The starting design was an antibody Fv, one heavy and one light variable domain, modelled against an S23 ribosomal protein from Bacillota.

Target sequence: MFFQKMIVWDKAKKLTIDTYRLVKFLPKEELYSLSDQMRRAAISIISNIAEGSGRVTARETRYFLGIARGSVNELHAQLIVCQELEYLTQAQVKPLMALSDEVRRMLTSLIAKESYD

Starting design: VH: EVQLQESGPSLVKPSQTLSLTCSVTGDSVKFYQWSWIRKFPGNKLEYMGYITRGGNPSYHPSLKSRISITRDTSKNQYYLQLNSVTTEDTATYYCASSTEFVWGAGTTVTVSS VL: DIVLTQSPATLSVTPGDSVSLSCRASQSVLKALHWYQQKSHESPRLLIKYGDELNSGIPSRFSGSGSGTDFTLSINSVETEDFGMYFCQQVLSQDATFGGGTKLEIK

Co-folded model of the target and the binder:
């Protein structure tokens, strides 16, 4: 409930949904490898934002937000690999690359804010 | 900076192969994805296909059986071949780069006996 | 196949009017949608890329909005040079489908 009011949650949710749609364009050979890993990375982002929002201490909150940001970086790297393997075109990956950068910046800001509280 | 110029015949007989050349200047053809697009009488646009930086083509499903897109890095050109043309292939043909958003001027090809 | 349906097919306006052109996709294309203008005997001219990004050199009276299935091209205060054909193109799938176009004409 509380995490559903967070702007970063809305953006991460959109990133996750769009990732699920985009991986459908990967080769069938990747269904249980790259496609699966990308879906897992996206789910990890939203799961760790929700987990952090439910923690009592700032240290615990930063820990889970840090894991979420790491998962954003993982997904971003996987998008780069998809483009370099020519599984996806620049036009296909650019919207998710931009959204992932936005989510990463929001998480970085939230982590810094928890340090000052 | 990247510039594209189509060349080829303006008239092709039915059942023959339409062959067009796109000459690329300003950078190497190997660095970008390149496409062919055509505009029919009546202003309908059709994306025919593309060739990737790695030289791998991808084609519109309706054209797969008769289209070929290739390139020659030594000449800095890429090509369209469309086999077994009919009068319905009469169109203005454009070469384009989707990554640079650059289009050639277009060349009109009429398929007529 | 991702089908793009543009509406209206023809839009008759007076210079100075503000207009909106619609492009609806049969399934989500994320923000992988471009808008082109094409005047008679010219190559298509890119106006908007990725749904809402104004292309360099395009007047600010043009704007794009939308994501997923519903996209809009808006022209604030139409000028006489704006009359012509407008096309959307999705670039999510490999077939990179174009819409059927909207003709913007003088009333």
């Amino acid at each position: 409930m509380f995490f559903q009011k967070m702007i970063v949650w809305d953006k991460a949710k959109k990133l996750t949904i769009d990732t699920y749609r985009l991986v459908k364009f990967l080769p069938k050979e990747e269904l249980y490898s790259l496609s699966d890993q990308m879906r897992r990375a996206a789910i990890s982002i939203i799961s760790n934002i929700a987990e952090g929002s439910g923690r009592v201490t700032a240290r615990e909150t930063r820990y889970f937000l840090g894991i979420a940001r790491g998962s954003v970086n993982e997904l971003h790297a996987q998008l780069i690999v998809c483009q370099e393997l020519e599984y996806l075109t620049q036009a296909q990956v650019k919207p998710l690359m931009a959204l992932s950068d936005e989510v990463r910046r929001m998480l970085t800001s939230l982590i810094a804010k928890e340090s000052y509280d | 900076e990247v510039q594209l110029q189509e060349s080829g015949p303006s008239l092709v007989k039915p059942s023959q192969t339409l062959s067009l050349t796109c000459s690329v200047t300003g950078d190497s053809v190997k660095f970008y994805q390149w496409s062919w697009i055509r505009k029919f009488p009546g202003n309908k646009l059709e994306y025919m296909g593309y060739i990737t930086r790695g030289g791998n083509p991808s084609y519109h499903p309706s054209l797969k059986s008769r289209i070929s897109i290739t390139r020659d890095t030594s000449k800095n050109q890429y090509y369209l071949q469309l086999n077994s043309v009919t009068t319905e292939d009469t169109a203005t043909y454009y070469c384009a780069s989707s990554t640079e958003f650059v289009w050639g001027a277009g060349t009109t090809v009429t398929v007529s006996s | 196949d991702i089908v793009l349906t543009q509406s209206p097919a023809t839009l008759s306006v007076t210079p100075g009017d503000s207009v909106s052109l619609s492009c609806r996709a049969s399934q989500s294309v994320l923000k992988a949608l471009h808008w082109y203008q094409q005047k008679s005997h010219e190559s298509p001219r890119l106006l908007i890329k990725y749904g809402d990004e104004l292309n360099s050199g395009i007047p600010s009276r043009f704007s794009g909005s939308g994501s997923g299935t519903d996209f809009t091209l808006s022209i604030n205060s139409v000028e006489t040079e704006d009359f012509g054909m407008y096309f959307c193109q999705q670039v999510l799938s490999q077939d990179a489908t174009f819409g059927g176009g909207t003709k913007l004409e003088i009333k």

Residues are numbered sequentially along each chain, not by an antibody scheme. All structures and outcomes here were computed rather than measured, so real binding may differ.

Heavy CDR-H2 sat against a loop of the target, where heavy Thr52, Gly54 and Asn56 hydrogen-bonded to target Glu86 and heavy Arg53 formed a salt bridge with nearby Glu84. The light chain covered two helical stretches. On one, light Ser28 lay against target Arg21, light Leu30 against Asp18, and light Leu92 and Ser93 against Phe25. On the other, light Tyr50, Val91 and Lys31 rested on target Ala91, Lys94 and Pro95, light Glu53 paired with Lys94, and the backbone of light Leu92 hydrogen-bonded to Gln92. Each variant was compared with the parent sequence, meaning the best design up to that point.

The first variant had aspartate in place of heavy Thr99, a CDR-H3 residue that only grazed target Gln90. The substitution was expected to help, and it entered the parent sequence. Aspartate touched Gln90 just as lightly, while light Tyr50 gained contact with target Pro95. A small shift in the fit may have been responsible, since the contacts at position 99 did not explain the gain.

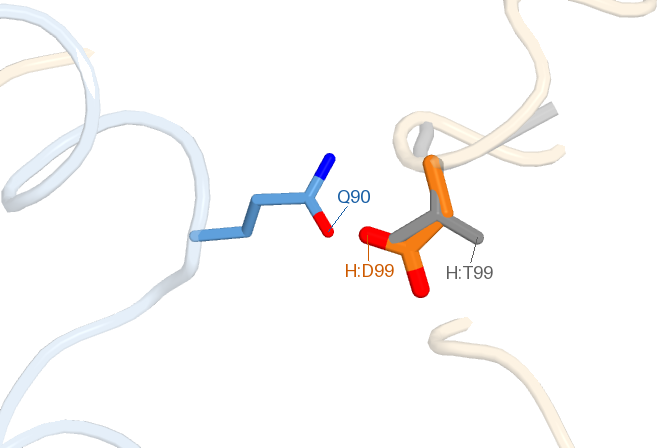
Aspartate in place of heavy Thr99 near target Gln90, with the old side chain gray, the new one orange and target residues blue. The close-ups each come from a single predicted structure, whose polar contacts are dashed; the text goes by what most predictions agree on, which may be fewer bonds.

Serine was tried in place of heavy Thr52, which both hydrogen-bonded to target Glu86 and pressed against it. The modelled interaction stayed about the same, and the parent was kept. Serine held the hydrogen bond without the packing, suggesting that the hydroxyl mattered more than threonine's methyl group.

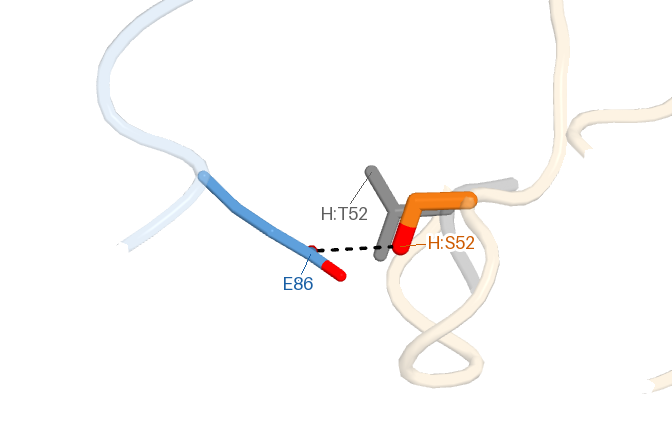
Serine in place of heavy Thr52, beside target Glu86.

In CDR-L1, glutamine went in place of light Leu30, which lay against target Asp18 and Arg21. This variant was predicted to bind worse. Glutamine still touched Asp18 and hydrogen-bonded to its backbone, and heavy Arg53 showed its starting salt bridge to target Glu84 again, but both light positions 28 and 30 lost their packing on Arg21. The polar contacts apparently did not make up for a long, flexible side chain fitting this spot less well.

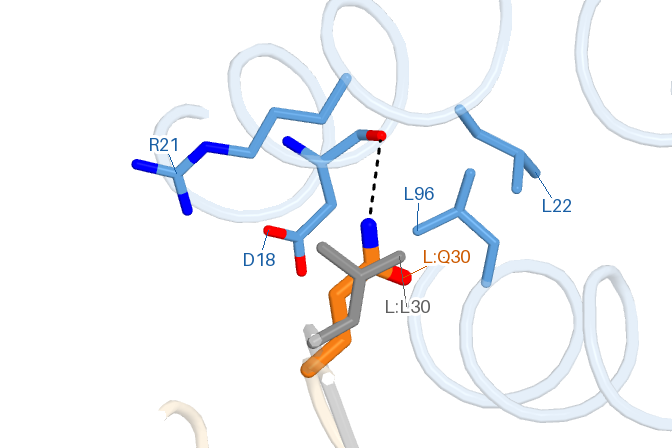
Glutamine in place of light Leu30, with target Asp18, Arg21, Leu22 and Leu96.

One variant combined asparagine in place of heavy Gln33, lysine in place of heavy Gly54 and proline in place of light Asp95. Gln33 had brushed target Thr89, Gly54 had bonded to Glu86 through its backbone, and Asp95 had no consistent contact. The set was predicted to be tolerated, with no real gain, and was not adopted. Lys54 lay against Glu86 and hydrogen-bonded to the backbone of target Glu84, but the glycine's bond to Glu86 was gone. Asn33 and Pro95 made no lasting contact. Light Leu92 gained packing on target Gln92 while light Ser28 left Arg21, so gains and losses may have cancelled.

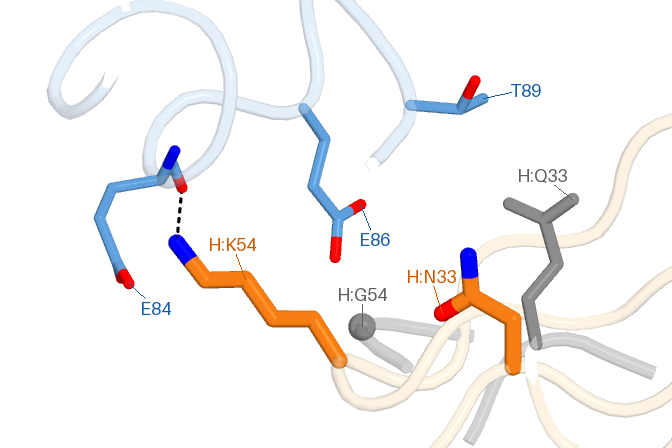
Lysine in place of heavy Gly54 and asparagine in place of heavy Gln33, with target Glu84, Glu86 and Thr89.

Arginine was put in place of heavy Tyr50, a CDR-H2 residue in marginal contact with target Thr89. The change was predicted to be severely damaging, and the complex could no longer be placed with confidence. So slight a contact did not account for this. The ring may have supported the neighboring binder loops in a way that a flexible, charged side chain could not.

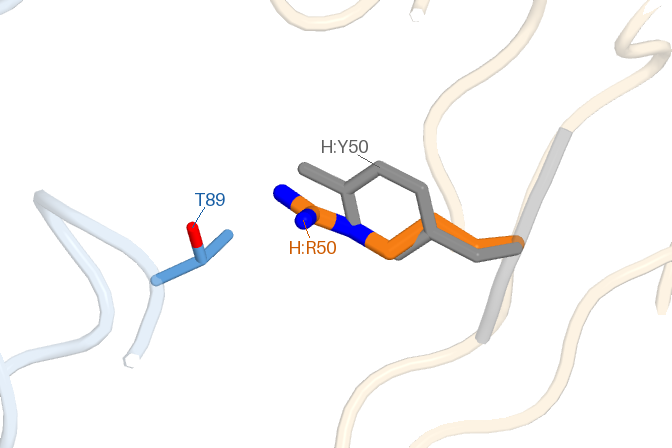
Arginine in place of heavy Tyr50, near target Thr89.

Another variant had leucine in place of light Lys31, which in this parent only skimmed target Pro95. It was expected to hurt badly, and no reliable binding arrangement emerged. Lysine's charge or reach may have mattered more than that light touch implied, though the contacts left the reason open.

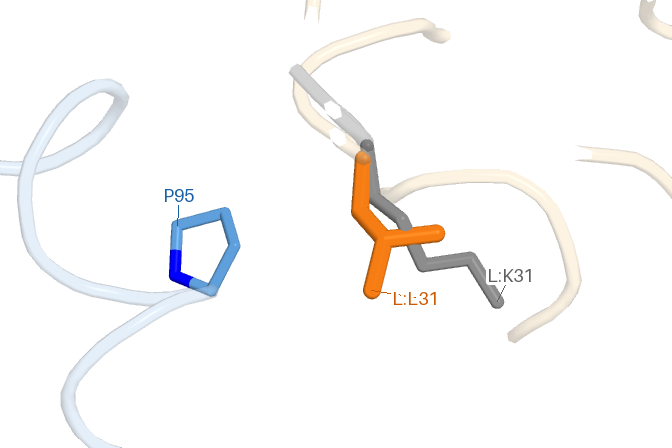
Leucine in place of light Lys31, near target Pro95.

Proline in place of light Leu30 was paired with leucine in place of light Tyr50. Leu30 had packed against target Asp18 and Arg21, and Tyr50, in CDR-L2, against Ala91, Lys94 and Pro95. The pair was predicted to bind far worse, with no dependable pose. Proline could have distorted CDR-L1, and leucine lacks the broad ring that covered the target helix, but the two effects could not be separated.

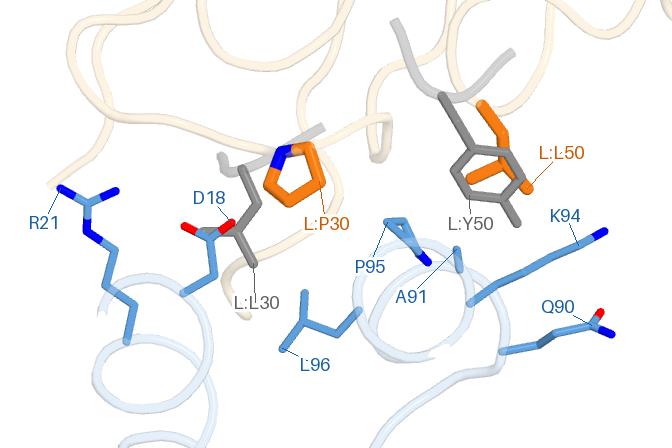
Leucine in place of light Tyr50 and proline in place of light Leu30, with target Asp18, Arg21, Ala91, Lys94 and Pro95.

Serine in place of heavy Thr52 then returned alongside lysine in place of heavy Gly54, at two positions that hydrogen-bonded to target Glu86. The modelled interaction got stronger, and both substitutions were carried forward. Ser52 kept its hydrogen bond. Lys54 packed against Glu86 and bonded to the backbone of target Glu84, this time also preserving its own backbone bond to Glu86. A positive side chain plausibly suited this acidic patch, and the smaller serine may have given it room. Neither had helped in its earlier setting, so the credit went to the pair.

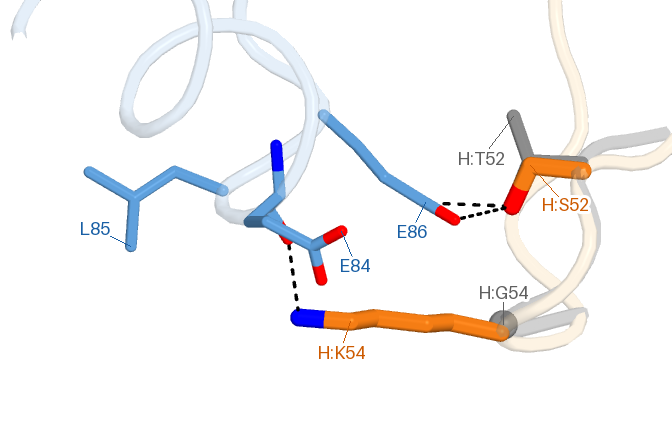
Lysine in place of heavy Gly54 and serine in place of heavy Thr52, with target Glu84, Leu85 and Glu86.

The new parent received leucine in place of heavy Gln33, tyrosine in place of heavy Ser58 and tryptophan in place of light Leu92. Gln33 had grazed target Thr89 and Ser58 had no regular contact, while Leu92, in CDR-L3, lay on Phe25 and bonded to Gln92 through its backbone. Together they were expected to hurt. Trp92 kept those contacts and extended to target Arg21 and Leu22, but light Lys31 lost its packing on Pro95. Leu33 still only grazed Thr89, and Tyr58 found no partner. The bulky ring may have nudged CDR-L1 aside, although any of the three could have contributed.

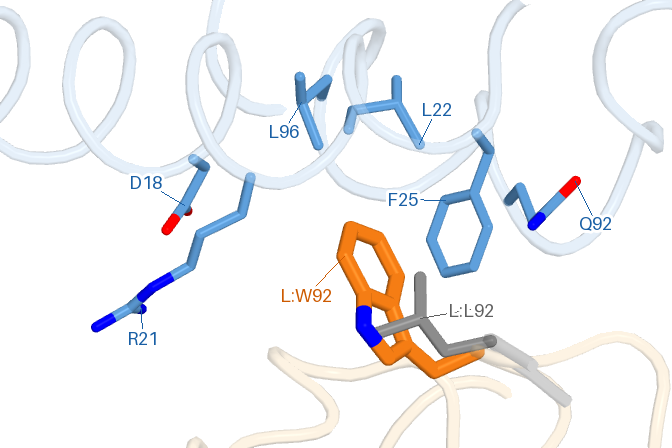
Tryptophan in place of light Leu92, with target Arg21, Leu22, Phe25 and Gln92.

A light-chain variant carried tryptophan in place of Ser28, isoleucine in place of Lys31 and threonine in place of Ser93. The original residues had rested on target Arg21, rested on Pro95 and brushed Phe25, respectively. The modelled interaction got much weaker, and the pose became uncertain. Losing Lys31 was a plausible cause, given the result with leucine there, but crowding from the other two could not be excluded.

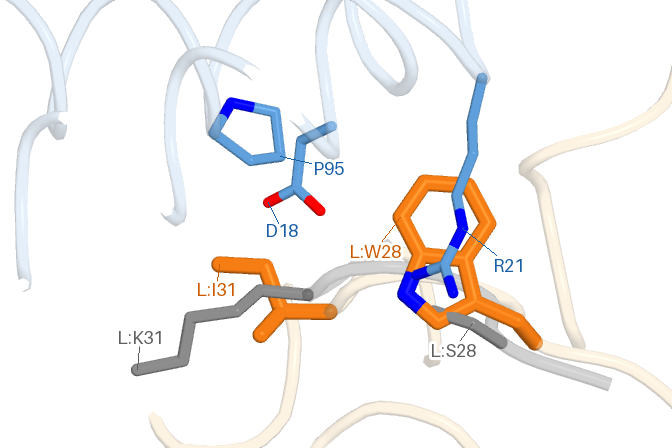
Tryptophan in place of light Ser28 and isoleucine in place of light Lys31, with target Asp18, Arg21 and Pro95.

Tryptophan in place of light Leu92 was also tested alone, at the residue that met target Phe25 and Gln92. It was predicted to bind worse than the parent. The ring packed against target Leu22, Phe25 and Gln92 and the backbone bond survived, yet light Tyr50 came away from Pro95. Among these neighbors, the larger side chain seemed to gain surface at the expense of the fit elsewhere.

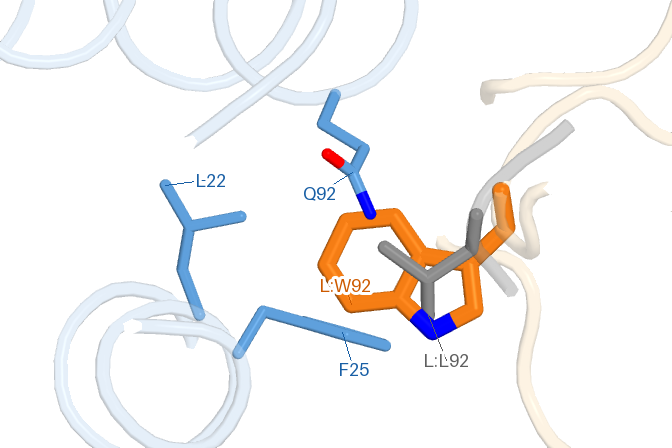
Tryptophan in place of light Leu92, with target Leu22, Phe25 and Gln92.

Tryptophan in place of light Leu92 was next combined with valine in place of light Leu30 and methionine in place of light Val91. The old residues had contacted target Phe25 and Gln92, Asp18, and Ala91, respectively. This combination was predicted to be highly advantageous and became the parent sequence. Val30 stayed on Asp18 and Met91 on Ala91, while Trp92 spread across target Arg21, Leu22, Phe25, Gln92 and Leu96 with its backbone bond intact. Heavy Arg53 also gained a backbone hydrogen bond to target Glu86. Since tryptophan alone had hurt, its neighbors probably let it settle between the helices, perhaps because the shorter valine freed space.

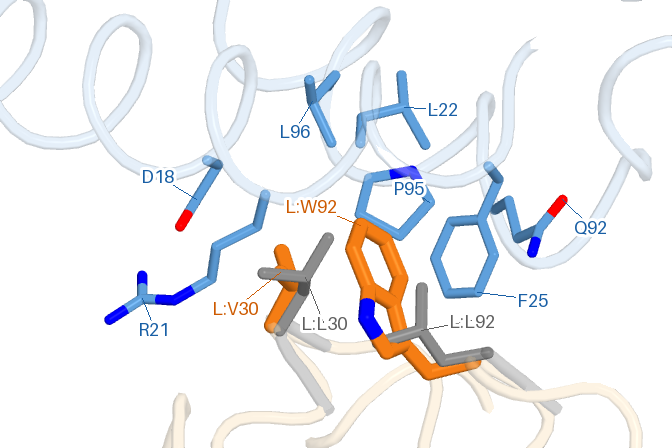
Tryptophan in place of light Leu92 and valine in place of light Leu30, with target Asp18, Arg21, Leu22, Phe25, Gln92 and Leu96.

Glutamate in place of heavy Lys54 came with asparagine in place of light Ser93. Lys54 had engaged target Glu84 and Glu86, whereas Ser93 had only a faint contact with Phe25. The variant was expected to hurt greatly and gave no trustworthy pose. Repulsion from the two target glutamates was the likeliest reason, though the asparagine was not tested separately.

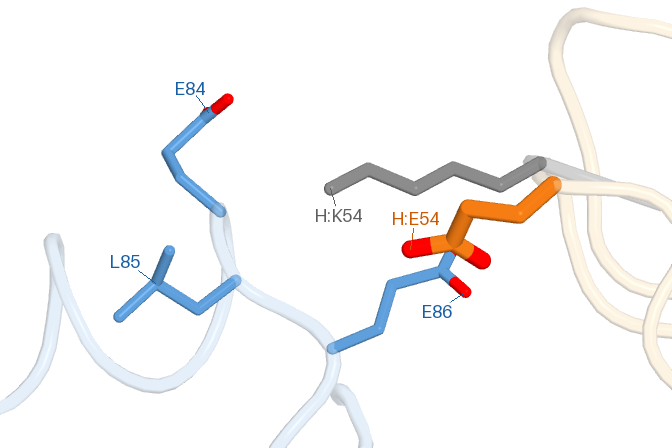
Glutamate in place of heavy Lys54, laid onto the parent's pose, with target Glu84, Leu85 and Glu86.

A further variant had leucine in place of heavy Gln33, aspartate in place of heavy Ser98 and asparagine in place of light Gln94. Of the old residues, only Gln33 had a persistent contact, a slight one with target Thr89. Predicted binding was essentially unchanged, and the parent stood. Leu33 packed against Thr89, Asn94 brushed target Thr89 and Gln92, and Asp98 had no stable contact. These peripheral contacts seemed to add little.

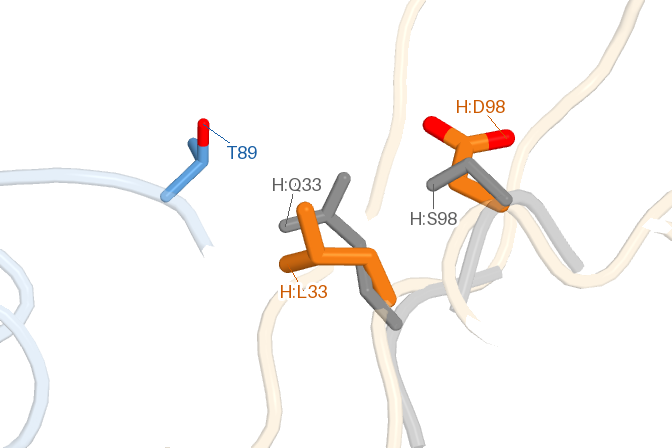
Leucine in place of heavy Gln33 and aspartate in place of heavy Ser98, with target Thr89.

Leucine was restored in place of light Val30, which sat against target Asp18. With this single reversal the modelled interaction got much weaker. Leucine still touched Asp18, but light Tyr50 lost target Pro95 and heavy Arg53 lost its backbone bond to Glu86. Valine therefore mattered alongside Met91 and Trp92, probably because the longer leucine crowded the tryptophan and shifted the whole binder.

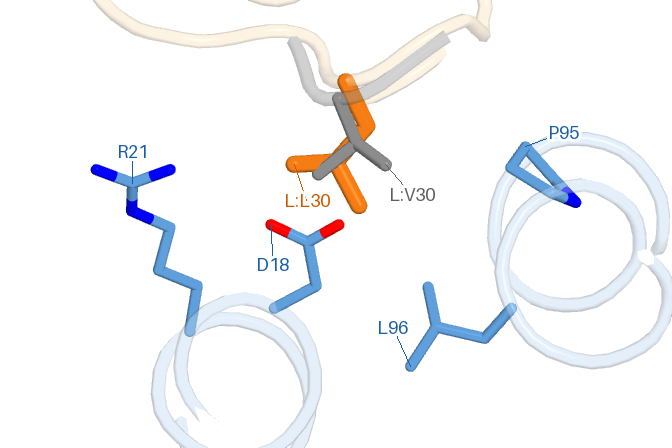
Leucine in place of light Val30, with target Asp18, Arg21, Pro95 and Leu96.

The best design overall carried heavy Ser52, Lys54 and Asp99 with light Val30, Met91 and Trp92. It was predicted to bind far better than the starting design, with a confidently modelled interface.

Final design: VH: EVQLQESGPSLVKPSQTLSLTCSVTGDSVKFYQWSWIRKFPGNKLEYMGYISRKGNPSYHPSLKSRISITRDTSKNQYYLQLNSVTTEDTATYYCASSDEFVWGAGTTVTVSS VL: DIVLTQSPATLSVTPGDSVSLSCRASQSVVKALHWYQQKSHESPRLLIKYGDELNSGIPSRFSGSGSGTDFTLSINSVETEDFGMYFCQQMWSQDATFGGGTKLEIK

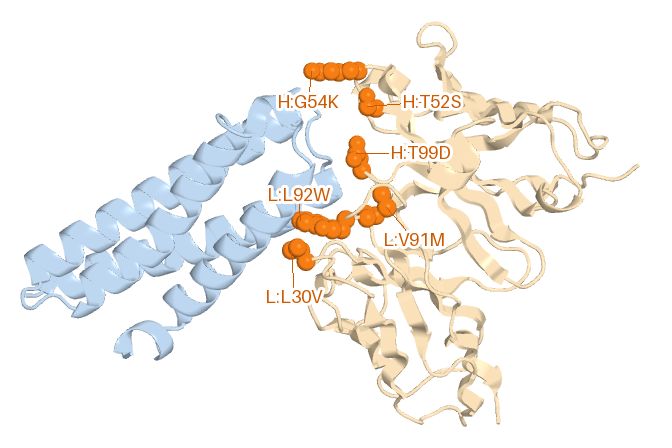
The whole final complex, with the target pale blue, the binder pale orange and side chains that differ from the start as orange spheres.

The predictions favored a binder that held two parts of this target. At target Glu84 and Glu86, they favored hydrogen-bond donors and positive charge in CDR-H2: a small hydroxyl at heavy 52 together with lysine at heavy 54, flanking Arg53. On the helical surface around target Leu22, Phe25 and Leu96, they favored tryptophan at light 92, but only when accompanied by compact valine at light 30 and methionine at light 91, whose own contribution was never isolated. Light Tyr50 and Lys31 covered the stretch from target Ala91 to Pro95, and lost packing on Pro95 repeatedly accompanied weaker predicted binding. Aspartate was preferred to threonine at heavy 99, for unclear reasons.

The predictions argued against glutamine at light 30, leucine there beside Trp92, an aliphatic replacement for light Lys31, and arginine in place of heavy Tyr50. Less certainly, because other substitutions came with them, they also disfavored an acid at heavy 54, proline at light 30 and the loss of the ring at light 50.